# Fitting a nanobody to a Wohlfahrtiimonas helix-turn-helix protein

The target, a helix-turn-helix domain-containing protein from Wohlfahrtiimonas (possibly a single domain of it): MTKKSLTNKLVYMLDILSHTSLNKLEAPRYGDTCINSTKSELEAKGCKFDHVDEMIPNRFGSESKFRRYYLIFIPEHLQKELDEYRKEKSAQPSKVKAPHSGTK

The starting nanobody: QVQLQESGGGLVQAGGSLRLSCAASGISGEVLLRAWYRQTPGKQRERIAIITKKGSTYYVDSVKGRFTISRDDAKNTMYLQMNSLIPEDTAVYYCNLLLFARGIVPDFWGRGTQVTVSS

Here is the predicted structure of the unmutated complex.
């Protein structure tokens, strides 16, 4: 009914972020070369995120700081778009979702 | 080793109330987010209620005004008060914690508790 507000990449990344947190070292595994931009675009559309800072050892004997983003809230209009995406995705069983760490 | 145990599920008539509890043990690290999810057969788990580290709460529209998430930090327990239940609320309910520990953000899940709302 309403026109879509999410690009194919944004809804794909929203689905990933609804199941896990990501930092900029991990996001390229999902084809996202700039997680900060993805997070900012989703926030501009009404999602809520927060972050923790991670200190990751580098090869020079010190640590580098990276922000790990985690999703708090998806507004209803985006949840509807995500639900539609998920229905289409479940009709293509060759795709593999990222696992959760708890029960199924 | 984090373990989550839900309780309080069961059979209730429409219009009734239930209070779900989720006791957590073995927490090492900072709890970033506490959430309740539910799942009906053939559908993905839906995050329905969230309480943030600062105490802000968020709800999906289908439960807003009827369900209340809360926590007791001293007991490492979170709750879901479910009022004005309708048959569409029938589902397995899961508690979920998002932690931050030593550079990773694992989430942990309970085993789930069945809630069945009869008309």
């Amino acid at each position: 009914m309403t026109k879509k507000s999410l690009t194919n990449k944004l809804v794909y990344m929203l689905d990933i972020l609804s199941h896990t947190s990501l930092n900029k070292l991990e996001a390229p595994r999902y084809g996202d070369t700039c997680i900060n931009s993805t997070k900012s675009e989703l926030e501009a559309k009404g999602c809520k995120f927060d972050h923790v800072d991670e200190m990751i050892p580098n090869r020079f004997g010190s640590e580098s700081k990276f922000r790990r983003y985690y999703l708090i809230f998806i507004p209803e209009h985006l949840q509807k778009e995500l639900d539609e995406y998920r229905k289409e995705k479940s009709a293509q069983p060759s795709k593999v979702k990222a696992p959760h760490s708890g029960t199924k | 080793q984090v373990q989550l145990q839900e309780s309080g599920g069961g059979l209730v008539q429409a219009g009734g109330s239930l209070r779900l509890s989720c006791a957590a043990s073995g927490i090492s690290g900072e709890v970033l987010l506490r959430a309740w999810y539910r799942q009906t057969p053939g559908k993905q788990r839906e995050r329905i209620a969230i309480i943030t580290k600062k105490g802000s709460t968020y709800y999906v529209d289908s439960v807003k005004g009827r369900f209340t998430i809360s926590r007791d930090d001293a007991k490492n327990t979170m709750y879901l008060q479910m009022n004005s239940l309708i048959p569409e609320d029938t589902a397995v309910y899961y508690c979920n914690l998002l932690l931050f520990a030593r550079g990773i953000v694992p989430d942990f899940w309970g085993r789930g508790t069945q809630v069945t709302v009869s008309s």

The site centers on target strands carrying V52, Y70, I72 and F73, a largely hydrophobic patch bordered by charged residues. The binder's L32, L98 and F100 cover the V52 and Y70 side, while its L33, I50, T52 and Y58 gather around target I72.

All structures and binding effects here are computed estimates, untested by experiment. Numbering is sequential along each chain and follows no antibody scheme. Mutations always belong to the binder, and each mutant is built on and compared with the incumbent, the best design so far.

## The CDRs over the target's strands

What does T52D/S56E do in CDR2? The mutant is predicted to bind more tightly and becomes the incumbent. D52 only grazes target I72, where threonine rested, and position 56 has no lasting contact either way. Binder L33 gains contact with target Y70, which may help, but the two acidic mutations cannot be judged separately.

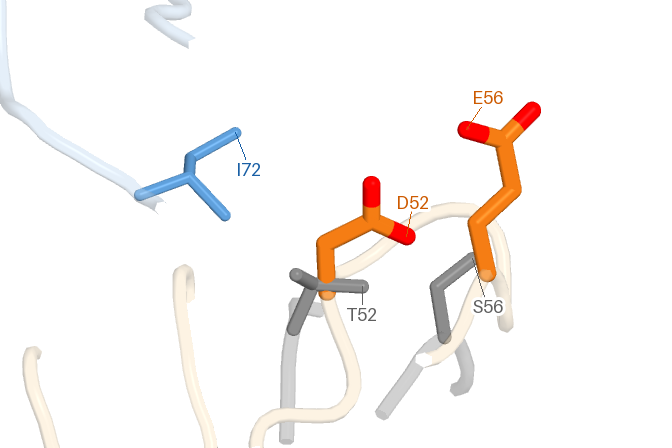
T52D/S56E near target I72, with old side chains gray, new ones orange and target residues blue. These views use one predicted model apiece and draw its polar contacts as dashes; the discussion ignores those that don't recur across predictions.

How does CDR1 respond to G29S/L33F? The pair scores far below the incumbent. G29 has no stable partner, while L33 lies against target Y70 and I72. A rigid ring might crowd that spot, but the mutant cannot be placed reliably, so the cause is uncertain.

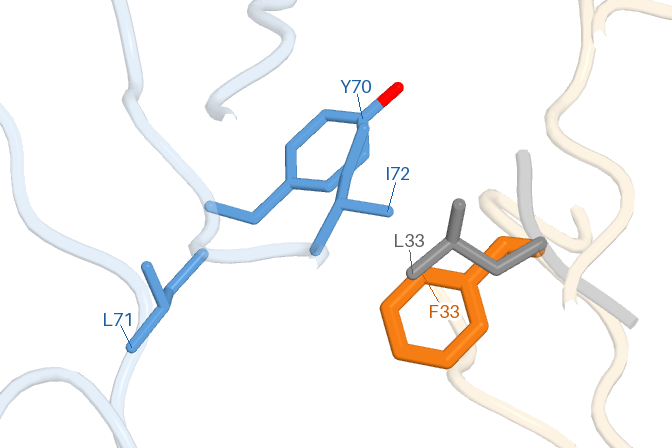
L33F beside target Y70, L71 and I72.

What follows from L99V/F100L in CDR3? Predicted binding is much weaker. Position 99 stays out of steady contact, and L100 meets target V52 as the phenylalanine did, but the binder shifts. The contacts alone do not explain so large a loss.

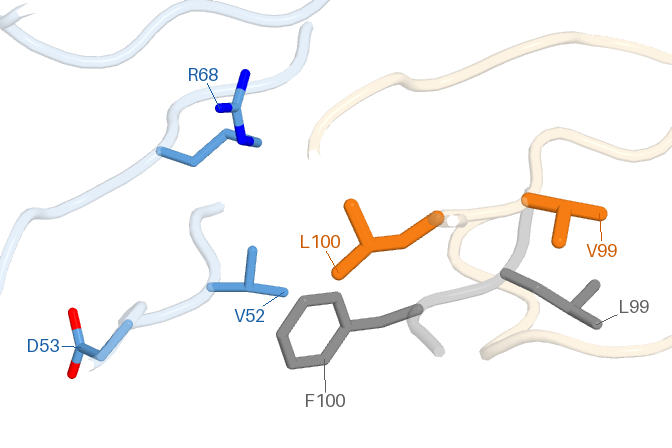
L99V/F100L with target V52, D53 and R68.

Does exchanging isomers, as in I50L/L98I, matter? The exchange is computed to be highly unfavorable, and no dependable binding arrangement emerges. In the incumbent, I50 in CDR2 skims target I72 and F73, and L98 in CDR3 rests on target Y70. Size and hydrophobicity are preserved, suggesting that branching matters at one or both positions.

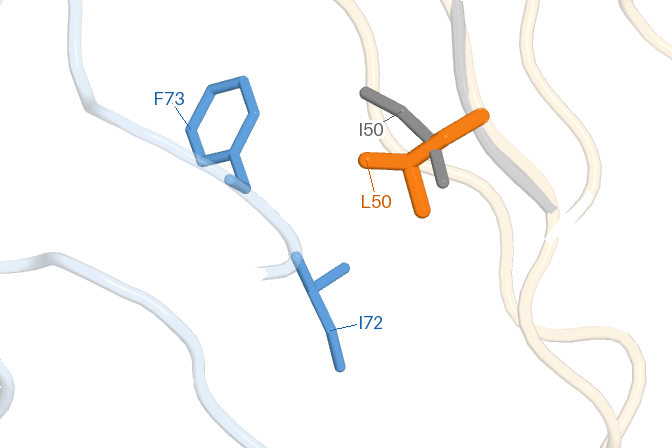
I50L, overlaid on the earlier design's pose, with target I72 and F73.

Where does K53N/Y58W, both in CDR2, leave the design? It is far less likely to bind, by the model. K53 only brushes the target, whereas Y58 lies across target K48, I72 and F73. The larger indole may fit poorly, or the lost charge may matter; the mutant's placement is too uncertain to tell.

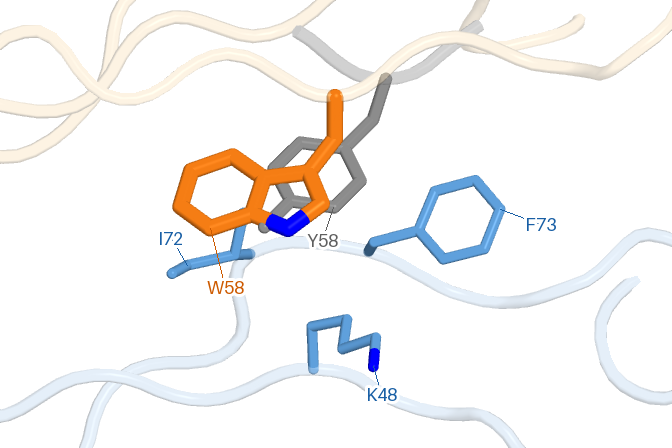
Y58W with target K48, I72 and F73.

What if the CDR1 pair returns with a CDR3 mutation, as G29S/L33F/I104R? This mutant falls far below the incumbent in score. I104 has no regular contact to lose, but arginine there does not rescue the pair: the model again finds no convincing complex.

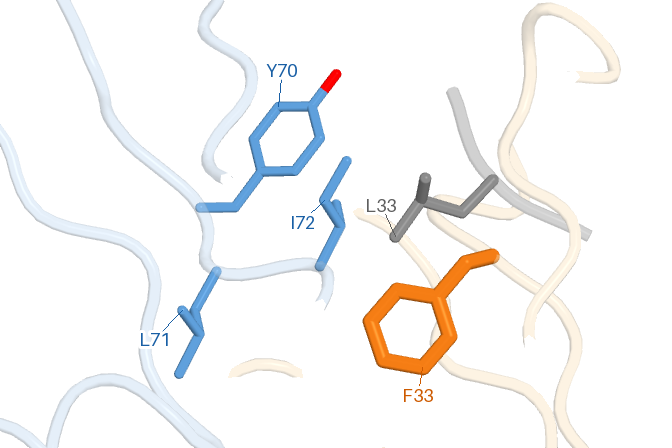
L33F from the triple mutant, near target Y70, L71 and I72.

How does L32V/Y59Q/G103N, spanning all three CDRs, fare? It is predicted to bind much more weakly. V32 retains leucine's contacts with target V52 and Y70, Q59 loses a faint touch on target F73, and N103 gains a backbone hydrogen bond with target M55. The binder shifts, however, separating its L33 and R47 from target I72 and its Y58 from target K48. These losses plausibly outweigh the new bond.

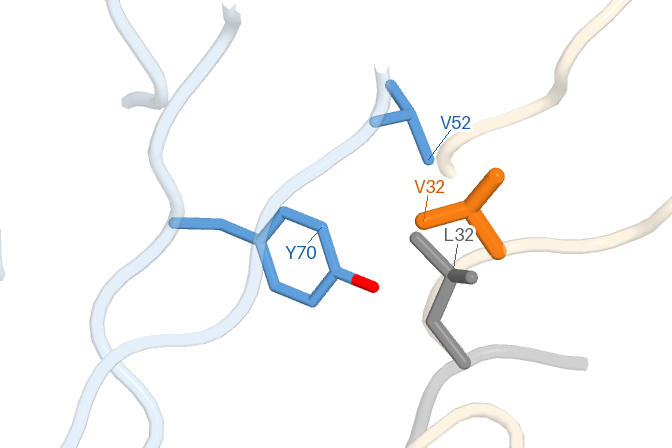
L32V beside target V52 and Y70.

What happens when leucine and phenylalanine trade places in L33F/F100L? The trade is computed to be strongly unfavorable. It alters both L33, on target Y70 and I72, and F100, on target V52, and leaves no trustworthy pose. Composition is unchanged, so the location of hydrophobic bulk appears to matter.

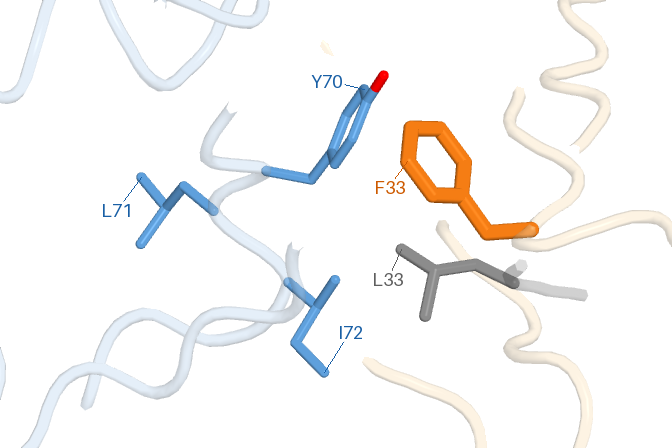
L33F from the double mutant, with target Y70, L71 and I72.

What comes of Y59S/F100E/V105M? By the model, binding becomes far less likely. In the incumbent, Y59 grazes target F73, F100 covers target V52 and V105 leans on target R68. A carboxylate beside valine could be costly to bury, though without a credible mutant complex this is conjecture.

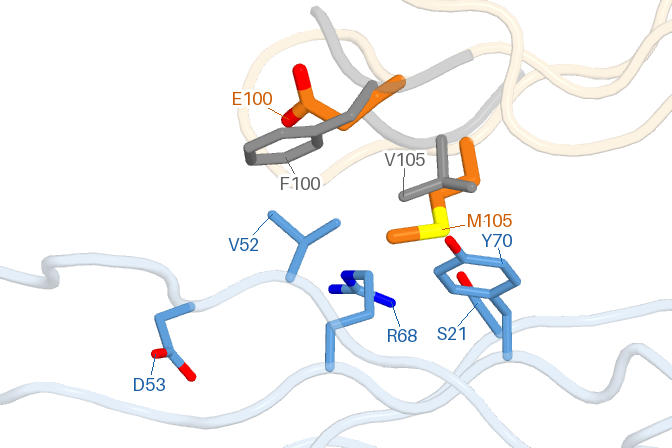
F100E and V105M with target S21, V52, D53, R68 and Y70.

How does D52F/K53T/G103N compare? It scores far lower, with no settled placement. The original residues make only glancing contacts, including D52 with target I72 and G103 with target E54, which explain little. Removing two CDR2 charges and a flexible CDR3 glycine may disturb the loops themselves.

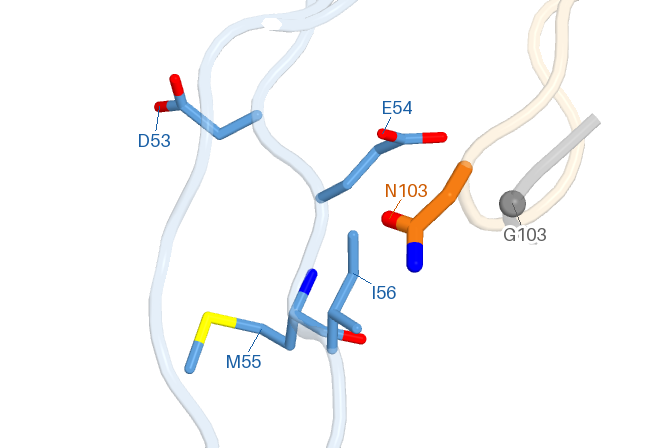
G103N, overlaid on the earlier design's pose, with target D53, E54, M55 and I56.

What is the effect of L33F/D52T/F100Q? Much weaker binding is predicted. F33 keeps target I72 but loses Y70, Q100 moves from target V52 to Y70, and the restored T52 hardly reaches target I72. As the binder shifts, its R47 loses a hydrogen bond to target I72 and its V105 leaves target R68, suggesting a broadly loosened fit.

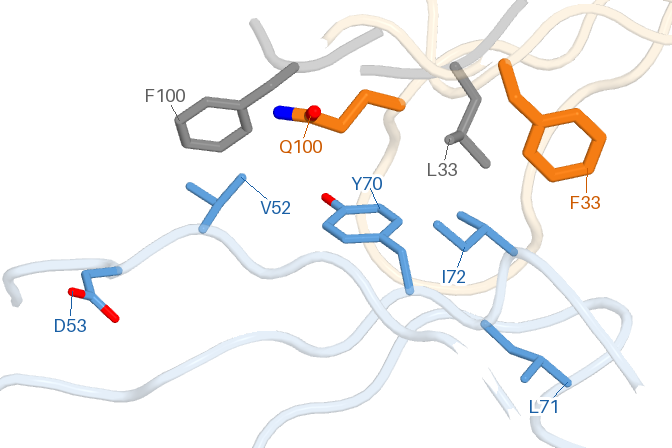
L33F and F100Q with target V52, D53, Y70, L71 and I72.

And what of Y59S/F100M? This pair is computed to be very unfavorable. S59 gives up a light touch on target F73. In a shifted pose, M100 keeps target V52 and adds E54, and binder I50 settles against target I72. These gains leave the result unexplained, though either lost aromatic ring could matter.

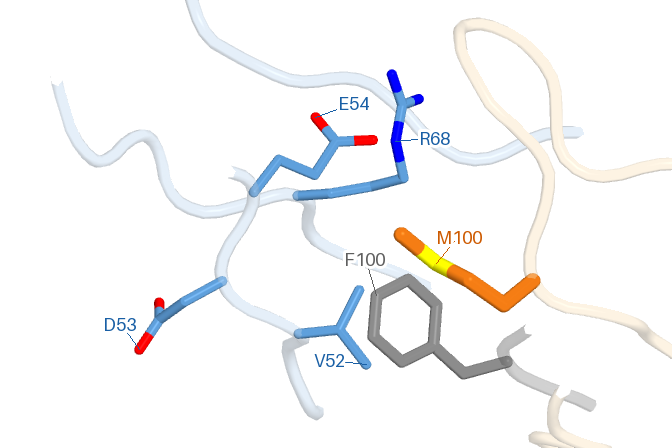
F100M with target V52, D53, E54 and R68.

## CDR3 and the strand edge

What does I104R/P106G do farther along CDR3? It scores above the incumbent and replaces it, carrying T52D/S56E along. Neither original residue has a steady partner, but R104 forms a salt bridge with target E54 and lies against target I56. G106 makes no lasting contact and may simply free the loop.

The binder also repositions. Its framework Y37 and Q44 gain hydrogen bonds to the target's S18 backbone and D15, respectively, while its L33 eases off target Y70 and I72 and its R47 loses the bond to I72. Neither mutation can take sole credit.

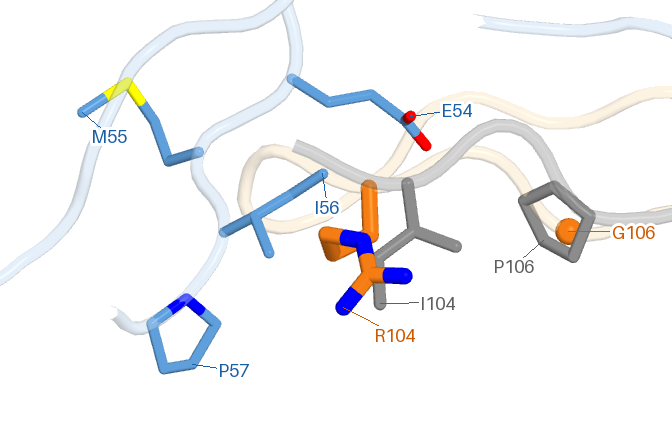
I104R/P106G with target E54, M55, I56 and P57, the old binder overlaid on the new pose.

How does V31I/L33F/F100Y perform on this background? Tighter binding is predicted, and all three mutations carry forward. Y100 preserves the ring contact with target V52 and adds a hydrogen bond to the target's D53 backbone. F33 rests on target Y70, which L33 by now only skims, and position 31 stays out of contact. Binder D52 loses its packing on target I72, K53 its salt bridge to target D50, and Y58 its hydrogen bond to target K48.

Every earlier mutant containing L33F scores poorly, so the ring's value may depend on the new pose or on its companion mutations.

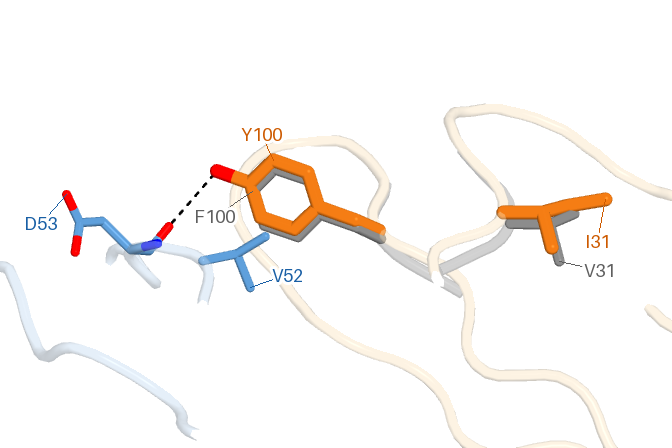
F100Y and V31I with target V52 and D53.

## The hydrophobic patch and its rim

What results from F33S/I50M? The mutant is less likely to bind, by the model. M50 keeps isoleucine's contact with target I72, but the small, polar S33 no longer reaches target Y70. Binder Y58 also leaves target K48. The lost packing probably outweighs the hydrogen bond that binder R47 regains to target I72.

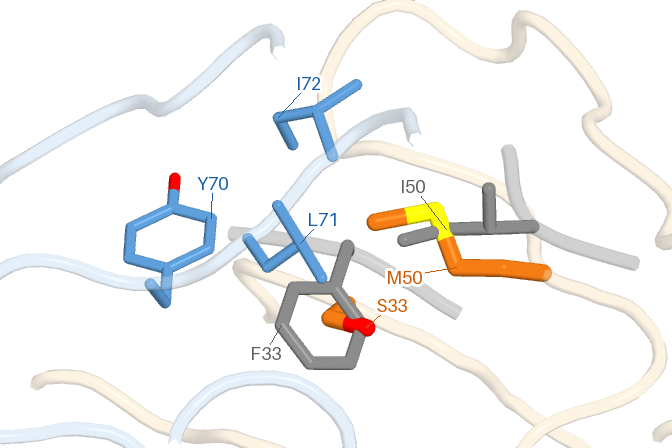
F33S/I50M with target Y70, L71 and I72.

Where does L32F/Y58E/L98V stand? It scores far below the incumbent. F32 spreads onto target D50 and H51, E58 forms a salt bridge with target K48, and V98 still meets target Y70. Yet the binder moves, and its Y37, Q44 and V105 lose hydrogen bonds to target S18, K89 and E54, respectively. The new contacts apparently cannot make up for that disruption.

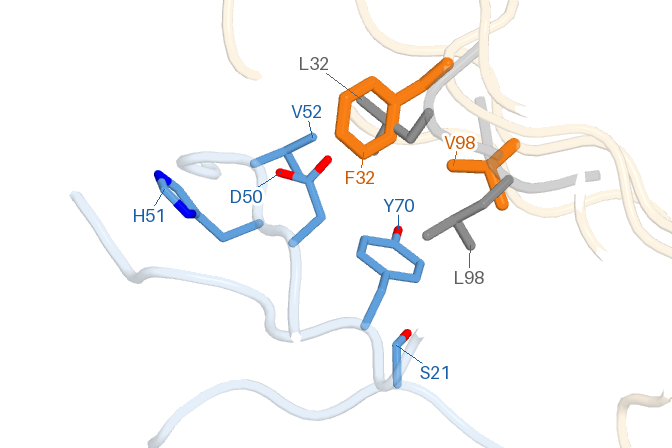
L32F and L98V with target S21, D50, H51, V52 and Y70.

What difference does L32I/D52A/G103D make? It is computed to be strongly unfavorable. I32 keeps target V52 and Y70, A52 sits against target I72, and D103 retains the backbone hydrogen bond that glycine now makes with target M55. The contacts offer no explanation; altered branching or strain from replacing glycine are possibilities.

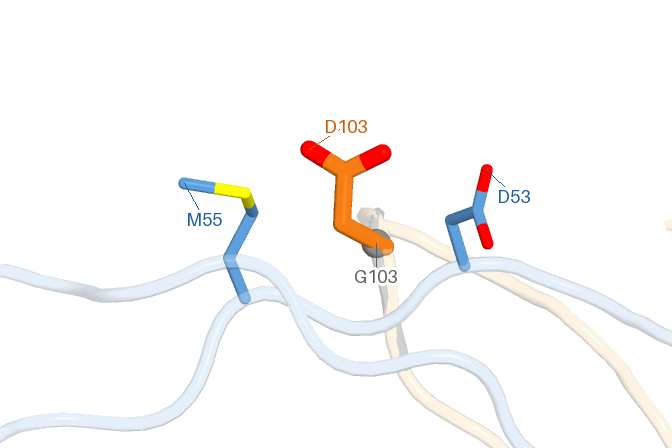
G103D beside target D53 and M55.

How does the interface take I50G/R104F? The mutant is predicted to bind more weakly. R104 now only brushes target E54, M55 and P57, and phenylalanine there rests more fully on P57. Glycine at 50, however, removes a side chain from target I72. That loss may dominate, even though binder F33 gains contact with I72.

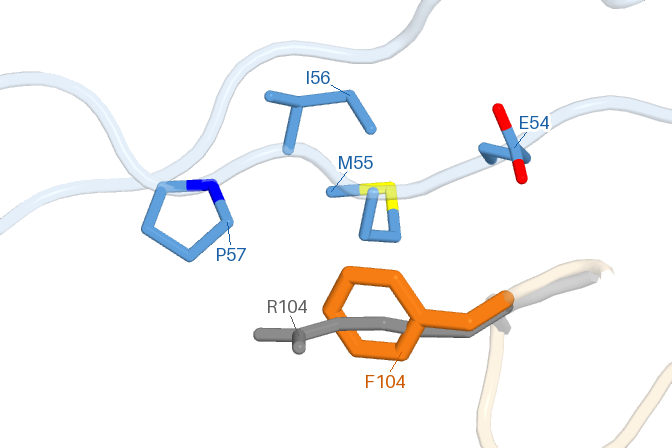
R104F with target E54, M55, I56 and P57.

What does L98M/Y100Q bring to CDR3? The pair scores below the incumbent. M98 keeps target Y70 and adds S21, while Q100 preserves both the contact with target V52 and the bond to the D53 backbone. Binder V105 loses its backbone hydrogen bond to target E54, so the more flexible side chains may support the loop less well.

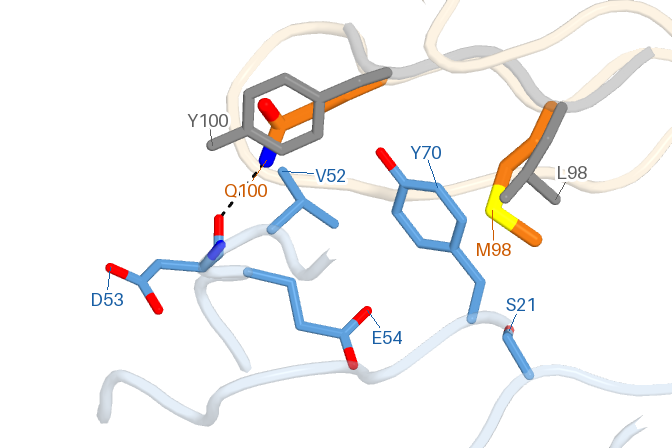
L98M/Y100Q with target S21, V52, D53, E54 and Y70.

## The whole interface

The best design combines V31I/L33F/T52D/S56E/F100Y/I104R/P106G. It scores far above the starting nanobody, and its interface is predicted with confidence.

Its sequence: QVQLQESGGGLVQAGGSLRLSCAASGISGEILFRAWYRQTPGKQRERIAIIDKKGETYYVDSVKGRFTISRDDAKNTMYLQMNSLIPEDTAVYYCNLLLYARGRVGDFWGRGTQVTVSS

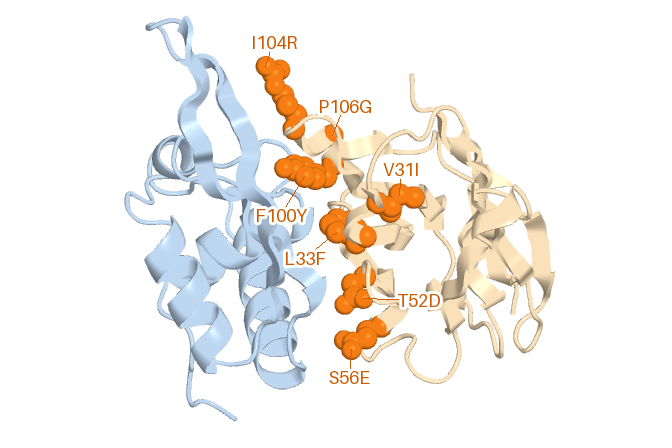
The final complex, with the target pale blue, the binder pale orange and side chains that differ from the start as orange spheres.

The predictions favor a closely fitted hydrophobic cover for the target's strands. That means binder leucines at 32 and 98 and, in this pose, phenylalanine at 33 around target Y70, with isoleucine at 50 and tyrosine at 58 on target I72. At binder position 100 they favor an aromatic ring over target V52, with tyrosine also bonding to the D53 backbone.

Hydrogen bonds secure the modeled rim. The backbones of binder G103 and V105 engage target M55 and E54, while framework Y37, Q44, R45 and R47 reach target S18, K89, H19 and L71, respectively.

Mutants that remove the ring at binder position 100, replace G103, or reshape L32, I50, Y58 or L98 all score lower, although each carries other mutations too. The predictions therefore favor preserving these residues and avoiding new contacts that come at the cost of established packing and hydrogen bonds.